Side-chain swaps in a nanobody against a TIGR02450 family Trp-rich protein

A strand-borne cysteine, keeping company with several leucines and a good many acidic side chains, marks the site we are looking at. It belongs to a TIGR02450 family Trp-rich protein from Gammaproteobacteria, and the binder is a nanobody. Nothing here has been assayed; the structures and all effects on binding are a model's predictions.

The target sequence: MSQIEPSAAGCPPNRFNPRKLRLSKWTARQPRNREKHFLVVELLEDEAGNLLAVELQAVYSGRSQCLDWRELRDGARWRMGWH

The starting nanobody: QVQLVESGGGLVQPGGSLRLSCVASGFNESSIIYSEYGWFRQAPGKEREGLSRITTSRAGATSYSDSVKGRFTISRDNAKNTVYLQMNSLKPEDTAVYYCARTVIIRRTRKAETYWGQGTQVTVSS

Here is the predicted structure of the unmutated complex.
Amino acid sequence: MSQIEPSAAGCPPNRFNPRKLRLSKWTARQPRNREKHFLVVELLEDEAGNLLAVELQAVYSGRSQCLDWRELRDGARWRMGWH
Amino acid sequence: QVQLVESGGGLVQPGGSLRLSCVASGFNESSIIYSEYGWFRQAPGKEREGLSRITTSRAGATSYSDSVKGRFTISRDNAKNTVYLQMNSLKPEDTAVYYCARTVIIRRTRKAETYWGQGTQVTVSS
């Protein structure tokens, strides 16, 4: 068996304006610790105002993590909205 | 005690290749919630030019300046706290001191801080 057809990606990249990420809703496609739904509660910038990271807060636990904002583009890990 | 150390510079003929390394030490890695590395260069009489950057997150996002895109490749080895710049098809115009920089955000302060290496000389000449 030497050929595997790639399936069409069921998880296309997420498209969004990074400047409008605050209070956006996200779903982890592989939830851990029952933390499936998240809210962007803060934008973290450098001194020049370039966006670096977001603070992503789990709805279930209230626990926060800081995430490189570009990781939210990965549709295999994140889905826009609460689903 | 925080330190970035570049190596791999030297003299090379036009069309040649060099690979630069930058090793980060002295950082409290467990306190860092965001990190990226950048390569910069400065030729005599010119302003410092940003060349490439890479985040240390899973995304590993990269970007390149138009002057080096397609010829230079940034990469990283997070386990070794090391970033690399593979430079191919070198031109005399690439002659400069090359600097590594690291920008981090610390969990406690939530402020970005940038640290610089001492630089390594690259000379492209016949």

Numbering runs sequentially along each chain and follows no antibody scheme. Each round swaps one or more binder residues in the running best, which at first is the starting design.

Once tyrosine is in place of Arg53, in CDR2, predicted affinity is far lower. The arginine sits close to the target's Arg70, so removing one of two positive charges might look helpful. Yet the model cannot place the variant with confidence, and that lone starting contact does not explain the loss. Arg53 stays.

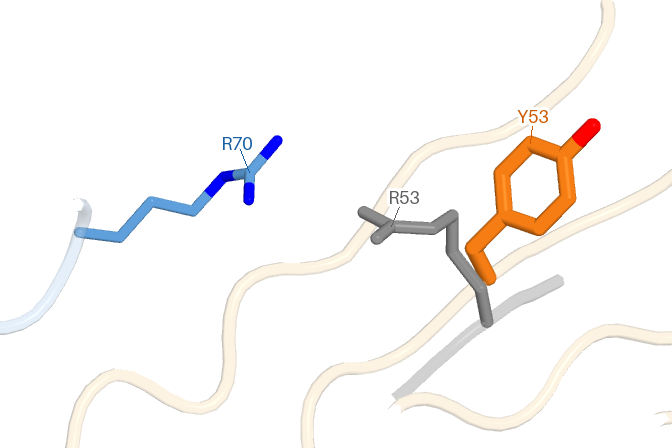
Tyrosine in place of Arg53 is shown with target Arg70, the old side chain in gray, the new one in orange and the target's residues in blue. Only one of the repeated predictions is pictured each time, with dashes for its possible hydrogen bonds; some don't hold up in repeat predictions, and the text doesn't count them.

The next round evaluates asparagine in place of Arg110, in CDR3, and this binder is predicted to bind more weakly than the running best. Arg110 makes a salt bridge with the target's Glu55, whereas the variant has no reliable pose. A shorter, neutral amide presumably cannot replace that charge pair, and the swap is dropped.

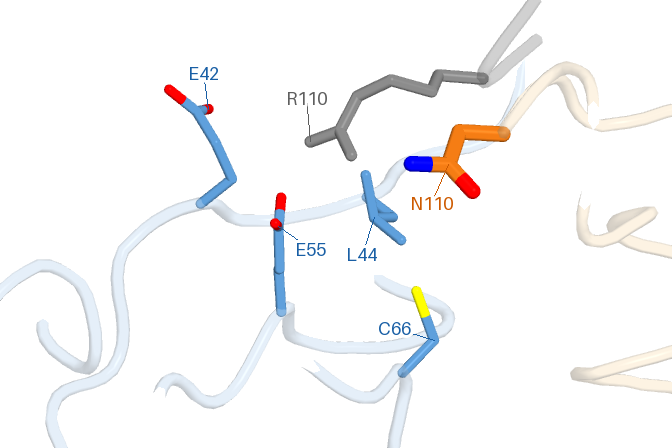
Asparagine in place of Arg110, with target Glu42, Leu44, Glu55 and Cys66.

Against the target, a variant with leucine in place of Arg58 and arginines in place of Thr103 and Ile105 performs far worse in the model than the running best. Originally, Arg58 in CDR2 lies near target Arg77; in CDR3, Thr103 grazes target Leu52 and Ile105 rests against target Leu44 and Leu52. The variant finds no convincing placement. Bringing charges onto those leucines is a plausible cause, but the swaps cannot be separated, and all are discarded.

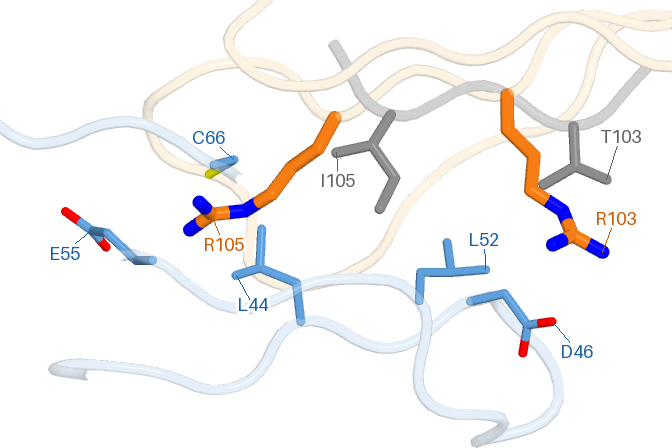
Arginines in place of Ile105 and Thr103, with target Leu44, Asp46, Leu52, Glu55 and Cys66.

The variant with leucine in place of Ile33 and glutamine in place of Arg53, modelled with the target, seems a much weaker binder. Ile33, in CDR1, had been lying against target Cys66, but the new geometry is too uncertain to read. Losing Arg53 again coincides with a large drop, though this round alone cannot clear the leucine. Neither is kept.

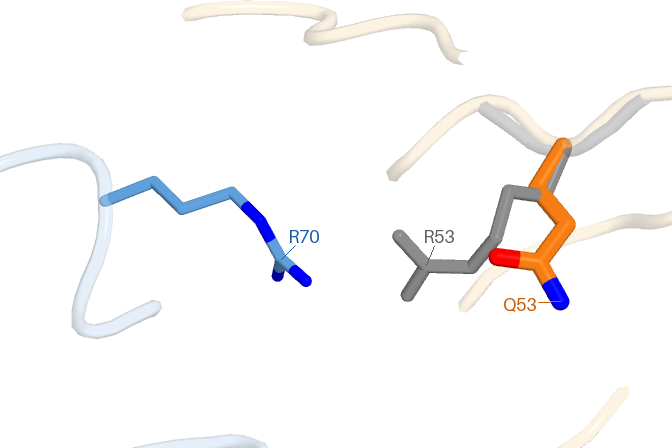
Glutamine in place of Arg53, with target Arg70, the variant laid onto the earlier design's pose.

For glutamate in place of Ala112, the model expects binding to fall sharply. This CDR3 alanine tucks against the target's Asp46, and after the swap no dependable pose emerges. Glutamate adds both bulk and negative charge beside an acidic loop, and either could be the trouble. The alanine remains.

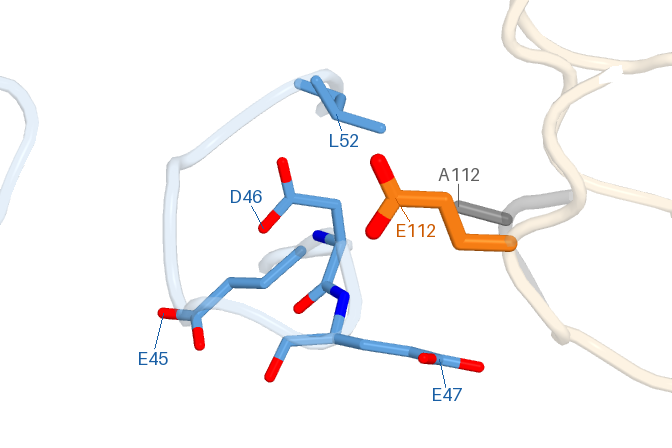
Glutamate in place of Ala112, laid onto the earlier design's pose, with target Glu45, Asp46, Glu47 and Leu52.

Against the running best, tryptophan in place of Tyr34 likely ties on predicted binding. The CDR1 tyrosine covers target Leu52, Ala53 and Asp68; the indole keeps the first two and trades Asp68 for Cys66. Elsewhere, binder Arg110 settles against target Leu44, while binder Glu36 comes near the like charge of target Asp68. A larger ring appears to fit without net benefit, so tyrosine stays.

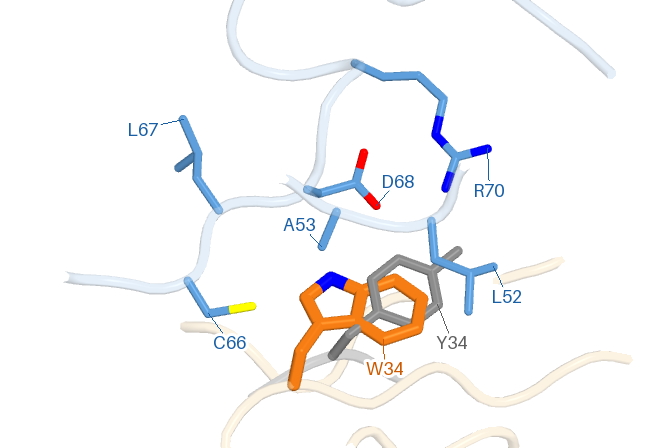
Tryptophan in place of Tyr34, with target Leu52, Ala53, Cys66 and Asp68.

Once arginine is in place of Tyr34, computed affinity is much lower. The ring that lay over target Leu52, Ala53 and Asp68 is gone, and the model no longer settles on an arrangement. Although Asp68 offers an opposite charge, this partly nonpolar surface seems to need an aromatic face more. The starting design is still the running best.

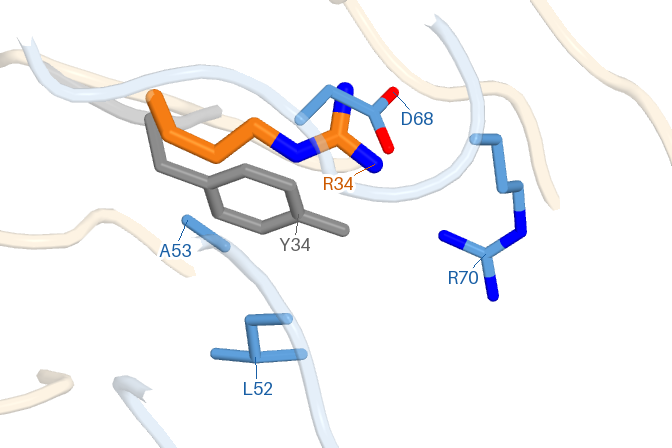
Arginine in place of Tyr34, laid onto the earlier design's pose, with target Leu52, Ala53, Asp68 and Arg70.

Tryptophan in place of Arg58 is evaluated next, and this binder is predicted to bind more strongly than the running best. Where the arginine faced the like charge of target Arg77, the indole now lies against that residue. Relief of repulsion may account for the gain, perhaps helped by the attraction between an aromatic ring and a guanidinium group. Trp58 is carried forward.

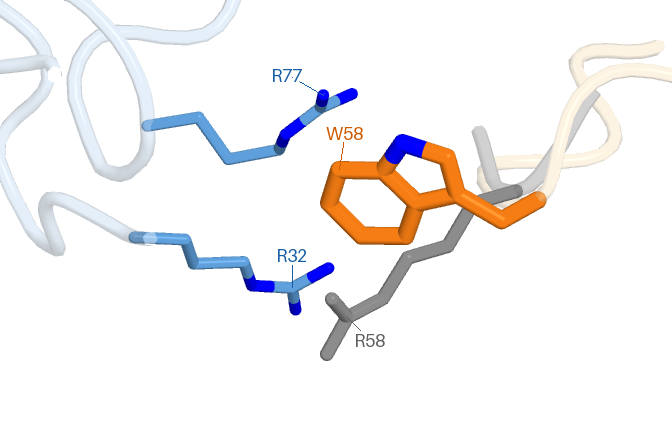
Tryptophan in place of Arg58, with target Arg32 and Arg77, the old binder laid onto the new pose.

Against the target, the variant with tyrosine in place of Thr114 is predicted to perform worse than the running best. This CDR3 threonine hydrogen-bonds to target Glu47 through both backbone and side chain. Tyrosine loses those bonds and only brushes target Asp46 and Leu52, while binder Tyr34 comes off Leu52. A new hydrogen bond from binder Trp58 to target Gln65 apparently does not compensate, and threonine is retained.

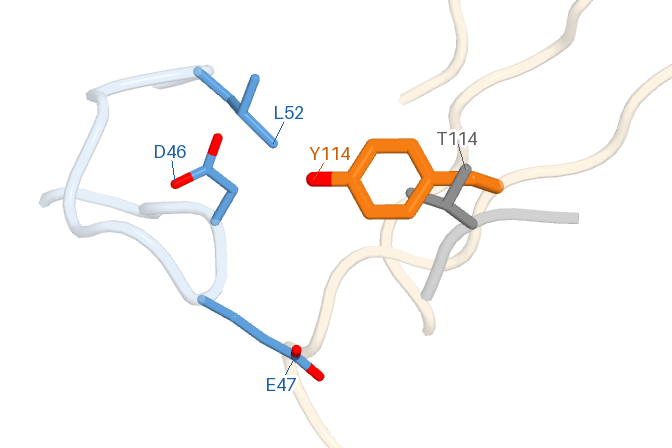
Tyrosine in place of Thr114, with target Asp46, Glu47 and Leu52.

Modelled in complex, the variant with isoleucine in place of Ala59 seems no different as a binder. The CDR2 alanine scarcely reaches target Glu71 and Arg77, and isoleucine makes proper contact with both. However, binder Trp58 loses its own contact with Arg77, so gain and loss may cancel. The swap is not taken up.

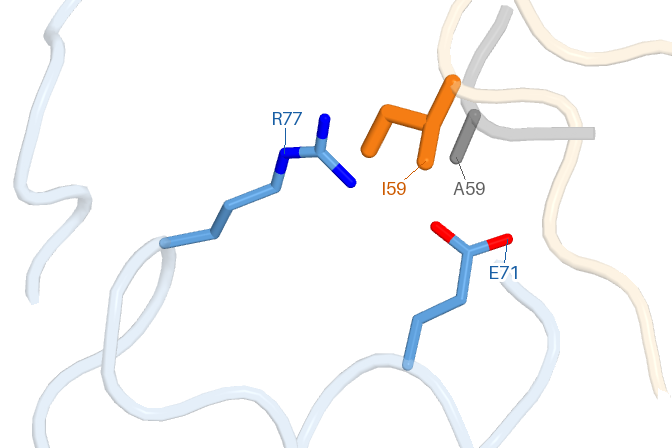
Isoleucine in place of Ala59, with target Glu71 and Arg77.

For leucine in place of Ile33, now by itself, the model expects binding to hold. Either isomer sits against target Cys66, although with leucine the binder loses the hydrogen bond from its Ser57 to target Glu71 and the contact of its Trp58 with target Arg77. The tie points to glutamine at 53 as the likelier culprit in the earlier pair, though position 58 has changed since. Ile33 stays.

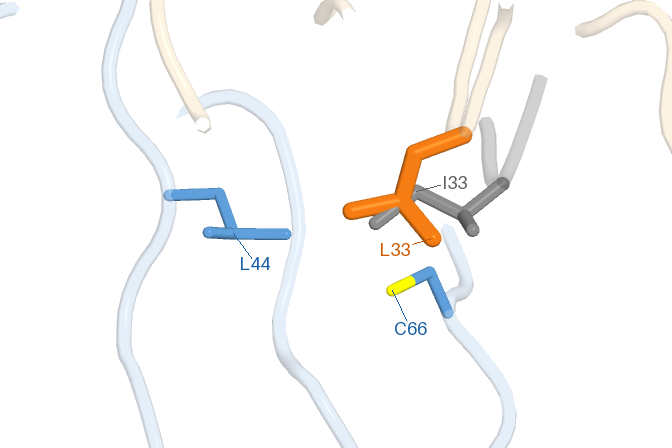
Leucine in place of Ile33, with target Leu44 and Cys66.

Against the running best, phenylalanine in place of Tyr34, serine in place of Thr55 and glutamate in place of Ala61 together likely tie on predicted binding. Phenylalanine keeps target Leu52, Ala53 and Asp68 but gives up Cys66 and Leu67, which tyrosine also reaches in the running best. In CDR2, serine adds a hydrogen bond to target Asp68, and glutamate extends its position's reach from target Glu71 to Asp68 and Arg70. Binder Arg53 and Ala59 also close up on target Arg70 and Glu71, respectively. Gains and costs may be offsetting each other, and none of the swaps is kept.

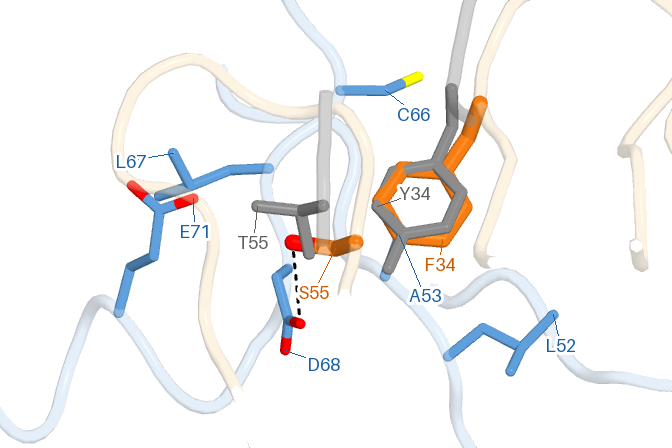
Phenylalanine in place of Tyr34 and serine in place of Thr55, with target Leu52, Ala53, Cys66, Leu67 and Asp68.

Once methionine is in place of Ile33 and lysine in place of Ala112, expected affinity is far lower. The old residues met target Cys66 and Asp46, respectively; the new ones cannot be located reliably. Both charges at 112 have now accompanied large losses, which suggests a shortage of room, though methionine may share the blame. Both swaps are set aside.

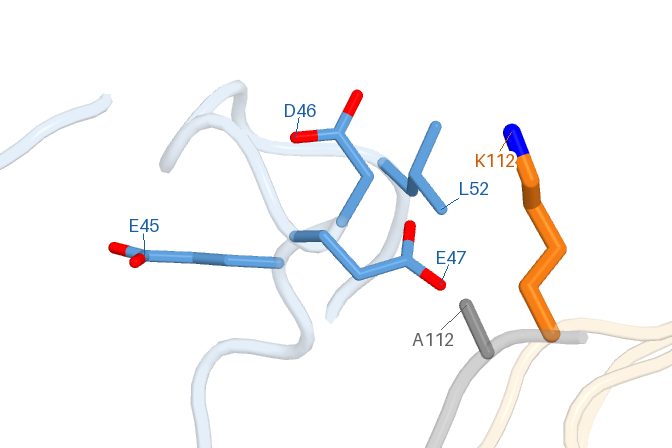
Lysine in place of Ala112, with target Glu45, Asp46, Glu47 and Leu52.

With lysine in place of Thr114 under evaluation, the binder is predicted to bind about as strongly as the running best. The hydrogen bonds to target Glu47 give way to a glancing contact. General attraction to the acidic loop may make up the difference, as it could not for tyrosine, but the contacts do not show this. Thr114 remains.

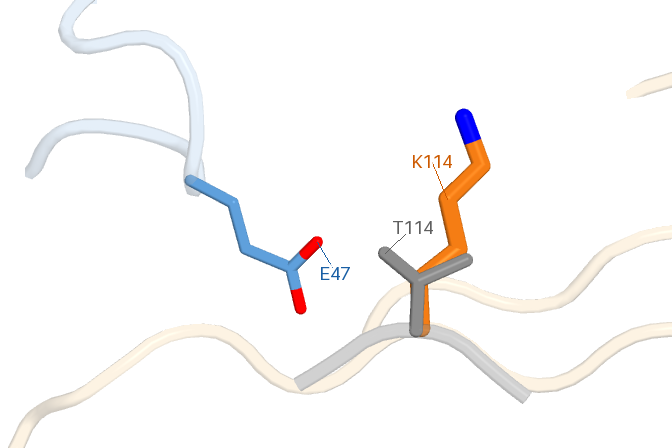
Lysine in place of Thr114, with target Glu47.

Against the target, the variant with serine in place of Thr55 and valine in place of Ala59 performs better in the model than the running best. Serine sits against target Asp68 as threonine did, and valine turns a faint touch on target Glu71 into firm packing. The loop may simply fit more snugly, but neither swap is tested alone. They go forward together.

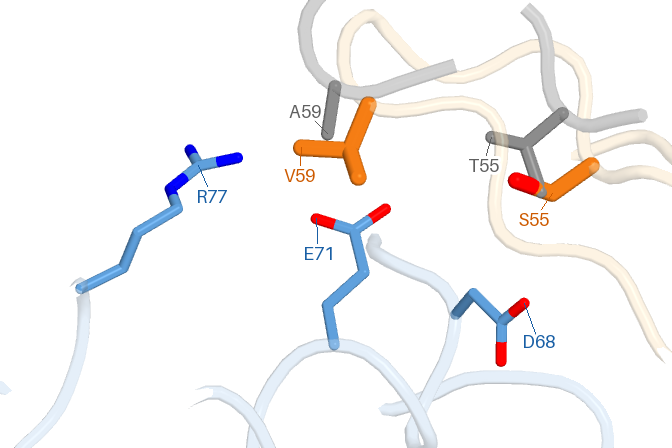
Serine in place of Thr55 and valine in place of Ala59, with target Asp68, Glu71 and Arg77.

The variant with valine in place of Ala61, modelled with the target, is seemingly a stronger binder. Alanine only skims target Asp68 and Glu71, while valine nestles against both and Arg70, and binder Ser55 gains a hydrogen bond to Asp68. Glutamate reached the same residues in an earlier tied combination; valine plausibly fills the space without adding an acid among acids. It joins the running best.

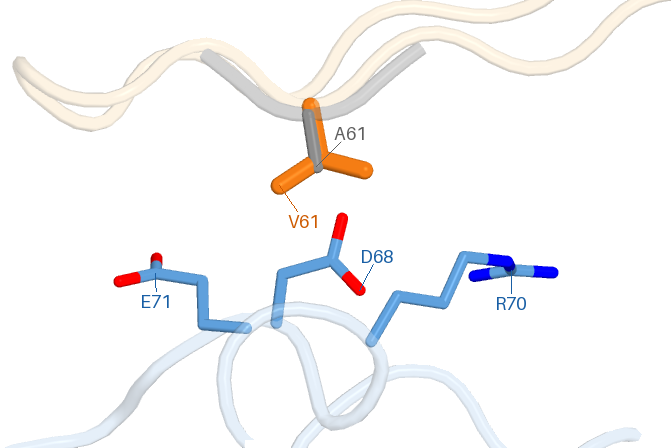
Valine in place of Ala61, with target Asp68, Arg70 and Glu71.

For glycine in place of Ser57, glutamate in place of Trp58 and tyrosine in place of Glu113, the model expects binding to rise. Glycine forfeits the hydrogen bond to target Glu71. Trp58 by now has no consistent partner, whereas Glu58 forms a salt bridge with target Arg32. Position 113, in CDR3, hardly meets target Glu47 either way. The salt bridge is an attractive explanation, but its share is not isolated. All three swaps are kept.

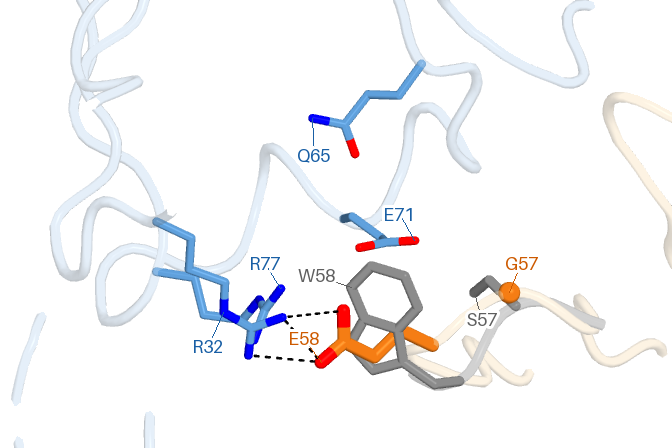
Glutamate in place of Trp58 and glycine in place of Ser57, with target Arg32, Gln65, Glu71 and Arg77.

Against the running best, serine in place of Arg53 with isoleucine in place of Val61 likely loses heavily on predicted binding. At this stage Arg53 forms a salt bridge with target Asp68 and leans on target Arg70, which serine scarcely reaches. Isoleucine keeps valine's partners. Target Asp68 exchanges its hydrogen bond with binder Ser55 for one with Tyr34, and now has the binder's like-charged Glu36 nearby; Tyr34 also leaves target Leu67. The missing arginine is the likelier cause, given the earlier rounds, though the extra bulk at 61 may contribute. Neither swap is kept.

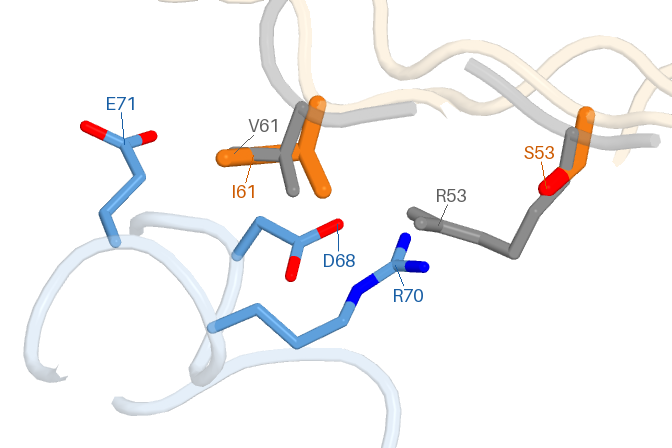
Isoleucine in place of Val61 and serine in place of Arg53, with target Asp68, Arg70 and Glu71.

The best design overall therefore carries Ser55, Gly57, Glu58, Val59, Val61 and Tyr113. It is predicted to bind far better than the start, and its interface is modelled with confidence.

The final sequence: QVQLVESGGGLVQPGGSLRLSCVASGFNESSIIYSEYGWFRQAPGKEREGLSRISTGEVGVTSYSDSVKGRFTISRDNAKNTVYLQMNSLKPEDTAVYYCARTVIIRRTRKAYTYWGQGTQVTVSS

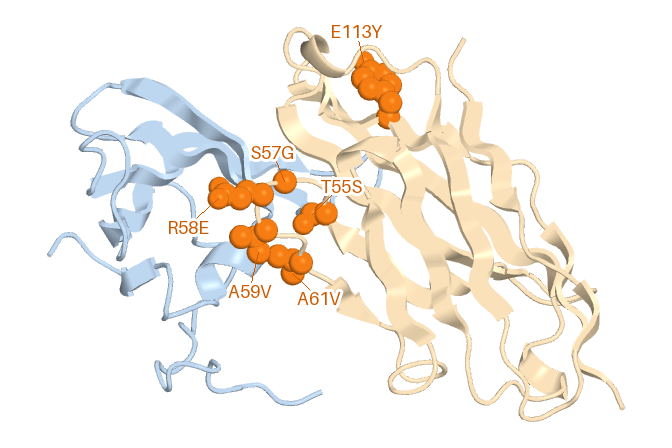
The whole final complex, with the target pale blue, the binder pale orange and the side chains that differ from the start as orange spheres.

The predictions favor a binder that covers the nonpolar patch on the target's strands and complements the charges around it. For the patch, that means isoleucine or leucine at 33 against target Cys66, an aromatic ring at 34 over target Leu52 and Ala53, and Ile105 against target Leu44 and Leu52. Further along CDR3, they favor Arg110 paired with target Glu55, a small residue at 112 beside target Asp46, and Thr114 hydrogen-bonded to target Glu47, although lysine ties there.

In CDR2, the favored arrangement has Arg53 and Ser55 both engaging target Asp68, compact valines at 59 and 61 around target Glu71, and Glu58 paired with target Arg32. The predictions argue against arginine at 34 or 58, asparagine at 110, tyrosine at 114 and long charged side chains at 112, and less certainly against arginines at 103 and 105. They also discourage replacing Arg53 merely because a like charge lies nearby: every variant lacking it is predicted to bind far more weakly.